User: Which surface of the target does this nanobody cover? The target is a SAP domain-containing protein from Attini, possibly just one domain of it.

Target: METLGQIGPVADKIRTSSRPAVYALYRLIFEKEGDRTSRRQLRGFRGFDFNDASDEYGGKLEYAAVFSIGDLTSMCNILGLDYTGSKEELRQRIIRALMNIGT

Starting nanobody: EVQLVESGGGLVQPGGSLRLSCAASGFDFKYYGISWVRQAPGKGLEWVSYITGNGGIINYADSVKGRFTISRDNSKNTLYLQMNSLRAEDTASYYCARGPYDLSYLSVWGQGTLVTVSS

Folding the sequences together gives this model.
Amino acid sequence: METLGQIGPVADKIRTSSRPAVYALYRLIFEKEGDRTSRRQLRGFRGFDFNDASDEYGGKLEYAAVFSIGDLTSMCNILGLDYTGSKEELRQRIIRALMNIGT
Amino acid sequence: EVQLVESGGGLVQPGGSLRLSCAASGFDFKYYGISWVRQAPGKGLEWVSYITGNGGIINYADSVKGRFTISRDNSKNTLYLQMNSLRAEDTASYYCARGPYDLSYLSVWGQGTLVTVSS
């Protein structure tokens, strides 16, 4: 299983992106406030171990509604994803990409 | 059936305290963030507080910060709101609802429990 840190472009963006952008992605993934360890924890993240029919997906999707479109755009930029579309499209795109790291 | 059921409302004097409970069933509670929302008589809905499924992030409306405490016990599928230093303006029906603090994203609502703060 690949980690985010094993995907060269993603690892580079985790290193170089602003603290607010990194912390937004960290909050989405871990549901905790960011700190000095956030970039390291992001690099080690192996993806969500759930599918899009699960309560885990449903809960994550609902939680993702707290993020601004600017935060969601920043997450897409870090993850190398298309950052056009509606807020709902961005939420789903980010979560599904994190379910399928390296694909 | 997905359900949320509030309890613990009642009549209390200003400065008093109450603890509200919200019992969840029909879904896997620990994966969902839950809000408290209130509606004063004749007024619109006001979001009060939110807690993530794992309890790692908590938010409060400015009107209740320092007086109210949200918590959850995932082993009991129960959400709580501890209300201290109650004021007349806290008089409202209190609802728990699944979702974050943007009211447009709230789903699955309880029936509400009435809190009356009056001398």

Expert: It covers an acidic, helical stretch from D55 to V66, plus R27, F30 and the loop from E31 to E33. Numbering is sequential along each chain, with no antibody scheme. All structures and binding effects here are computed, not measured. Each design is made from, and compared with, the incumbent, the best design so far.

User: What's the predicted effect of I57R on binding?

Expert: Strongly negative. In CDR2, the binder's I57 rests against target R27, E31 and K32. With arginine, no reliable binding pose emerges, so the cause is uncertain, but a long, charged side chain may fit poorly where a compact hydrophobic one sits.

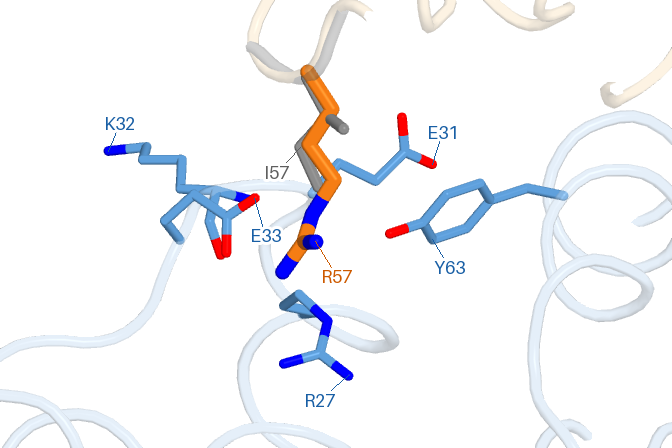
I57R, overlaid on the earlier design's pose, with the old side chain in gray, the new one in orange and target R27, E31, K32, E33 and Y63 in blue. In every panel, a dashed line is a polar contact in that particular model; the text goes by what most predictions agree on, which may be fewer bonds.

User: Say whether Y50N is expected to hurt or help.

Expert: It hurts. The binder's Y50, in CDR2, lies against target Y63, whereas asparagine keeps no stable contact, probably because it is too short. The hydrogen bond from binder Y32 to target D55 also disappears.

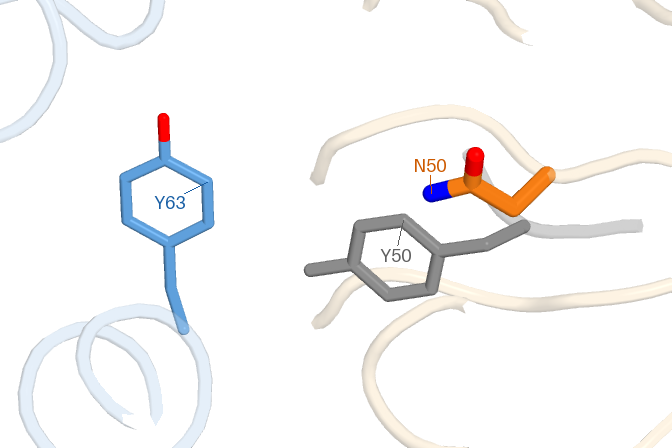
Y50N beside target Y63.

User: Does Y32W make the modelled binder stickier?

Expert: Yes, stickier, and it becomes the incumbent. Like tyrosine, tryptophan at this CDR1 position hydrogen-bonds to target D55 and lies across D55, G58, G59 and E62. Glycines leave a helix face open, which may suit the broader ring. Binder P100 gains contact with target E62, and binder D28 no longer sits close to the like charge of D55, although binder R98 loses its salt bridge to E62.

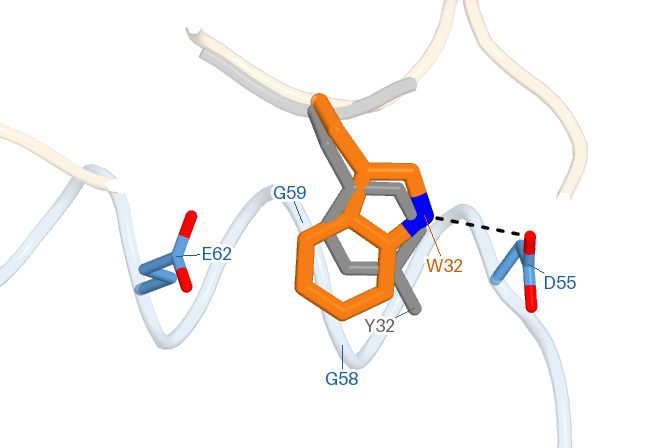
Y32W with target D55, G58, G59 and E62.

User: How does I57T affect predicted binding?

Expert: Very negatively. Isoleucine's packing against target R27, E31 and K32 gives way to a complex that cannot be placed with confidence. Threonine is also branched, but smaller and more polar, so branching alone seems insufficient.

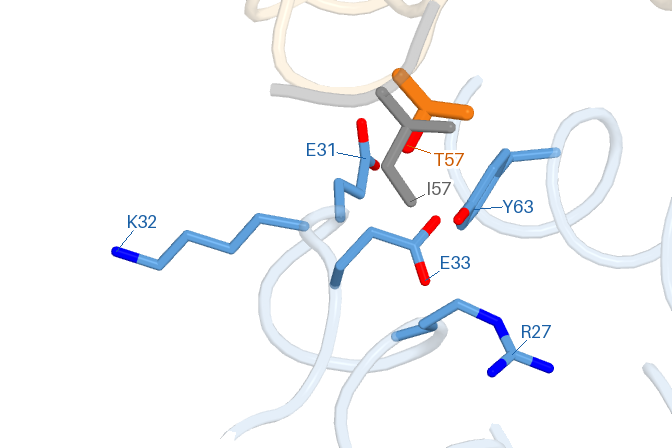
I57T near target R27, E31, K32 and E33.

User: Should we expect G53A to hurt or help?

Expert: Neither. The binder's G53, in CDR2, only grazes target E31. Alanine forms a backbone hydrogen bond to that residue, but this brings no clear benefit, and glycine stays.

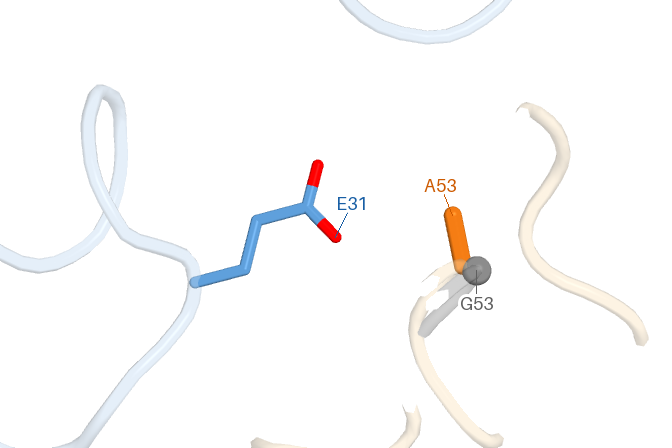
G53A next to target E31.

User: Is the binder predicted to be stickier with P100T?

Expert: No, less sticky. The binder's P100, in CDR3, touches target E62 and V66, while threonine keeps only V66. Proline's ring probably supplies both packing surface and a useful restraint on the loop.

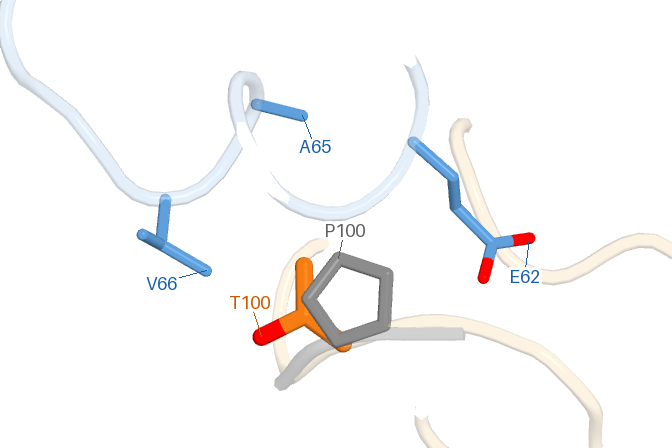
P100T with target E62, A65 and V66.

User: What's the computed effect of N54I?

Expert: Strongly negative. The binder's N54, in CDR2, hydrogen-bonds to the backbone of target F30. Isoleucine leans on target E31 instead, and binder T52 loses its contact there. A nonpolar side chain cannot replace the amide's hydrogen bond, which likely explains the loss.

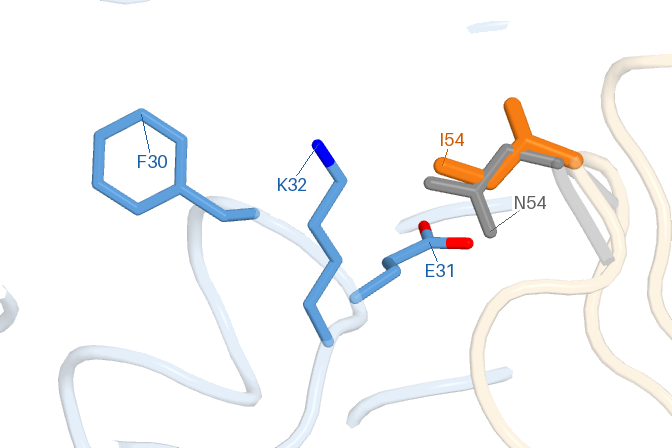
N54I beside target F30, E31 and K32.

User: Does G56E hurt or help in the predictions?

Expert: It helps, and the incumbent now carries Y32W+G56E. Glycine at this CDR2 position hardly reaches target E31 and K32, whereas glutamate packs against K32. The opposite charges may suit each other, though no salt bridge appears. Binder N54 adds a hydrogen bond to the backbone of target E31, while binder T52 loses contact with that residue.

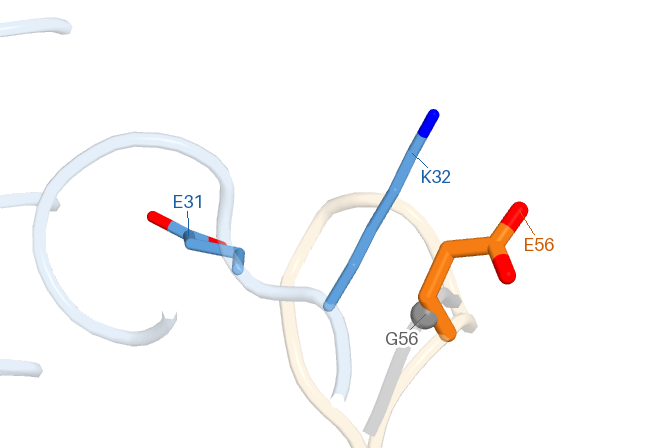
G56E with target E31 and K32.

User: Would Y105D make it stickier, according to the model?

Expert: Yes, stickier, making Y32W+G56E+Y105D the incumbent. Tyrosine and aspartate at this CDR3 position both touch target A65, so the ring seems dispensable. Binder S107 gains a hydrogen bond to target E62. The smaller residue may let the loop settle differently, but its own contacts do not explain the gain.

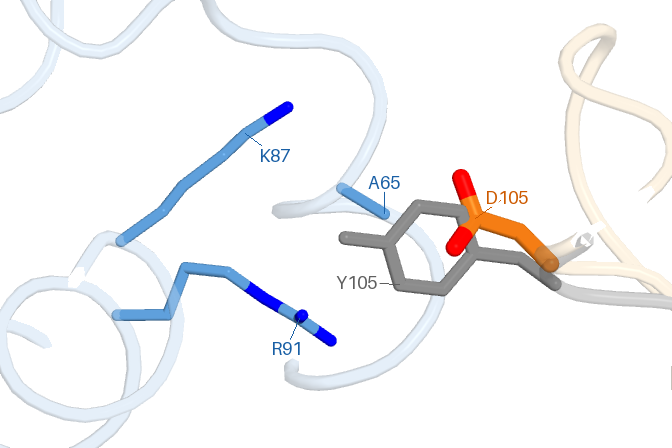
Y105D with target A65, K87 and R91.

User: What's the predicted effect of F27H?

Expert: Neutral. The binder's F27, in CDR1, only brushes target D55, and histidine does the same. The salt bridge from binder R98 to target E62 returns without a clear advantage, so the incumbent stands.

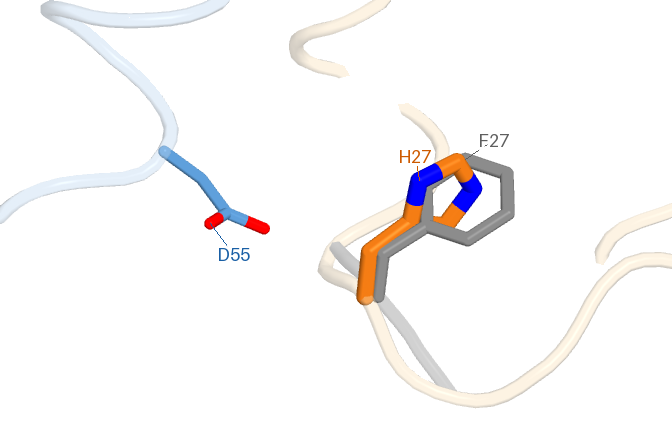
F27H near target D55.

User: Say whether N54T hurts or helps modelled binding.

Expert: It hurts badly. The binder's N54 now hydrogen-bonds to the backbone of both target F30 and E31, while threonine just skims E31. Taken with the isoleucine result, this suggests that the site needs asparagine's reach and geometry, and that a hydroxyl is no substitute.

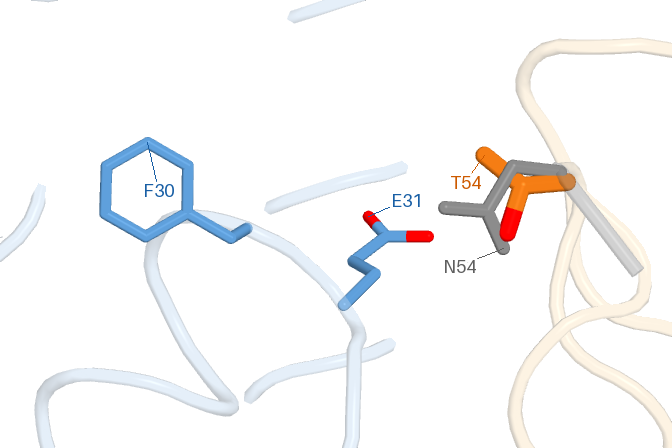
N54T beside target F30 and E31.

User: Is F27Y expected to make the binder stickier?

Expert: No, about equally sticky, so phenylalanine stays. Both rings make only glancing contact with target D55. Binder D28 comes close to the like charge of D55 again, with little apparent cost.

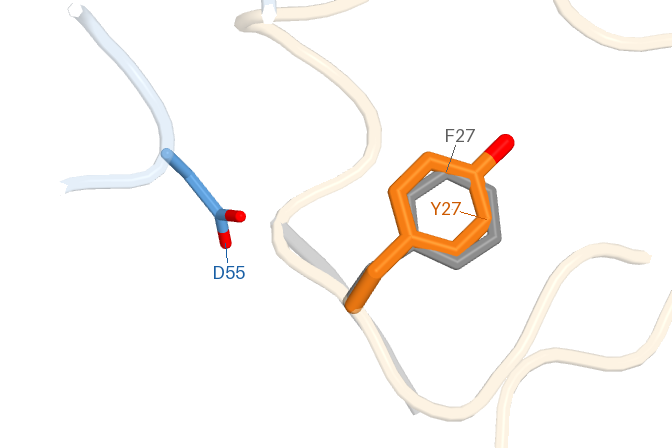
F27Y near target D55.

User: What effect is predicted for T52S?

Expert: A large negative one. The binder's T52, in CDR2, presses against target Y63. Serine loses that contact and scarcely meets target E31, while binder I57 picks up target E33. The two side chains differ by one methyl group, which presumably fills the space against Y63 and helps position the loop.

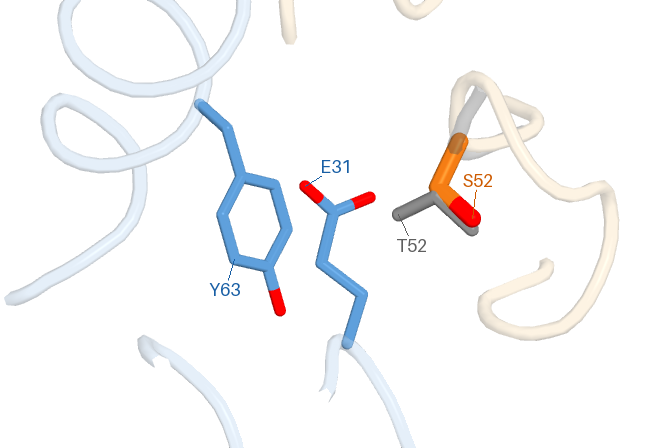
T52S with target E31 and Y63.

User: Is F27V predicted to hurt or help?

Expert: It hurts greatly. Valine loses phenylalanine's faint contact with target D55, but the larger changes are nearby. Binder D28 loses its packing and backbone hydrogen bond to D55, and binder W32 loses its hydrogen bond there too. A new backbone bond from binder G33 to target E62 does not compensate. Since histidine and tyrosine are tolerated, a ring here probably supports the shape of CDR1.

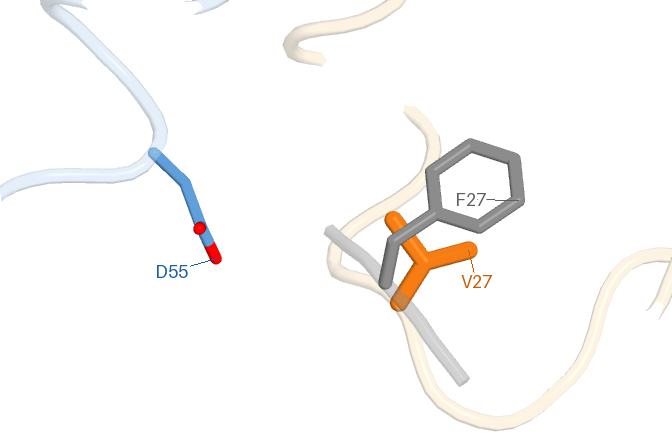
F27V near target D55.

User: Does I57A give a stickier binder in the model?

Expert: No, far less sticky. Isoleucine spans target R27, E31 and K32, but alanine hardly reaches even E31. Binder T52 regains contact with E31, while binder N54 loses its hydrogen bond to that residue's backbone. A lone methyl seems too small to fill the site.

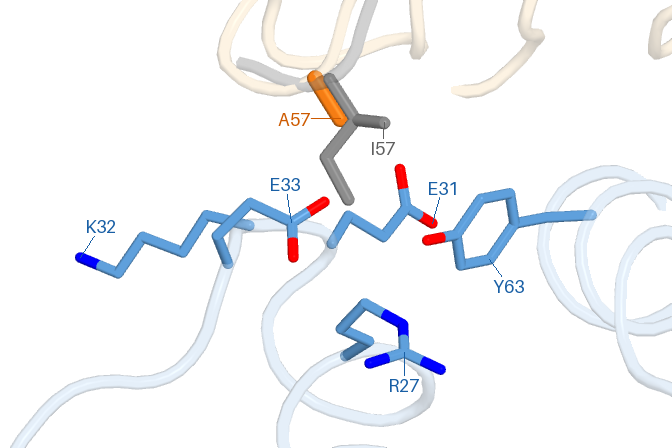
I57A near target R27, E31, K32 and E33.

User: And the computed effect of I57Y?

Expert: Strongly negative. Tyrosine keeps isoleucine's contacts with target R27 and K32, adds E33, and trades packing on E31 for a hydrogen bond between backbones. However, binder N54 loses its bond to E31, binder T52 shifts against E31, and binder D28 nears the like charge of target D55. With larger and smaller replacements both faring poorly, isoleucine's particular size and nonpolar shape appear to matter.

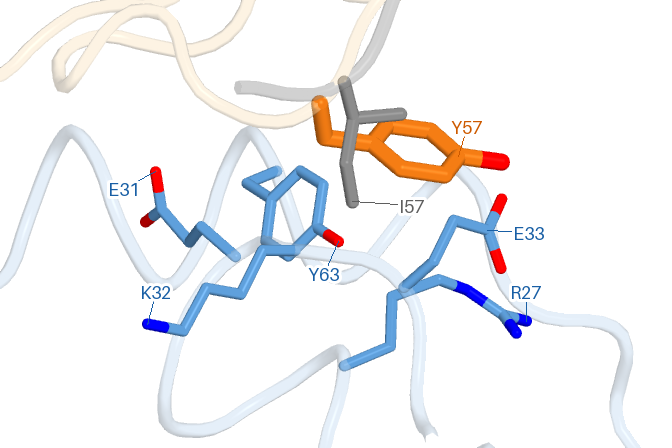
I57Y near target R27, E31, K32 and E33.

User: Say whether G99M should hurt or help predicted binding.

Expert: It hurts severely. The backbone of the binder's G99, in CDR3, hydrogen-bonds to target E62, which methionine only grazes. Binder Y101 also loses contact with target V66, and binder S107 loses its bond to E62. Glycine probably allows a close approach or a loop shape that a bulky side chain prevents.

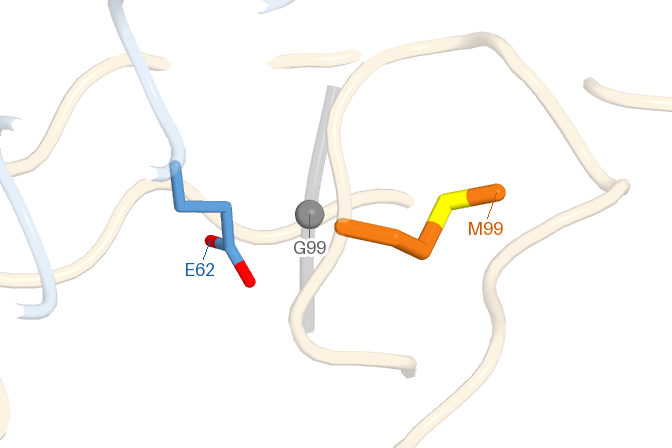
G99M beside target E62.

User: Which design is best overall?

Expert: The one carrying Y32W+G56E+Y105D. It is predicted to bind far better than the starting nanobody, and its interface is modelled with confidence.

Final nanobody: EVQLVESGGGLVQPGGSLRLSCAASGFDFKYWGISWVRQAPGKGLEWVSYITGNGEIINYADSVKGRFTISRDNSKNTLYLQMNSLRAEDTASYYCARGPYDLSDLSVWGQGTLVTVSS

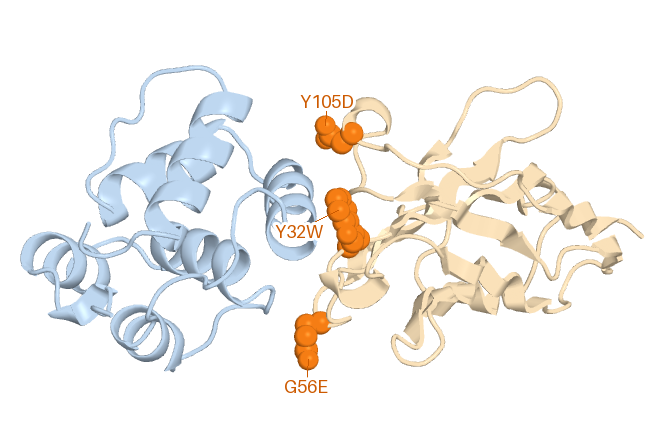
The whole final complex, with the target in pale blue, the binder in pale orange and the side chains of Y32W+G56E+Y105D as orange spheres.

User: What does this target want from a binder?

Expert: Along the target's helix, the predictions favor tryptophan at binder position 32, covering G58 and G59 and hydrogen-bonding to D55. Binder D28 and Y31 also meet D55, apparently supported by a ring at binder position 27. Around target E62, A65 and V66, they favor a CDR3 with glycine at 99, proline at 100 and aspartate at 105, with Y101 and S107 adding contacts.

In CDR2, the predictions favor tight requirements: threonine at 52 against target Y63, asparagine at 54 for the backbone of target F30 and E31, and isoleucine at 57 against target R27, E31 and K32. They also prefer glutamate at binder position 56, beside target K32, and tyrosine over asparagine at 50.

They argue against replacing binder T52, N54 or I57, even with similar residues, against bulk at 99, and against losing the ring at 27 or the proline at 100. An added hydrogen bond or salt bridge does not by itself ensure better predicted binding.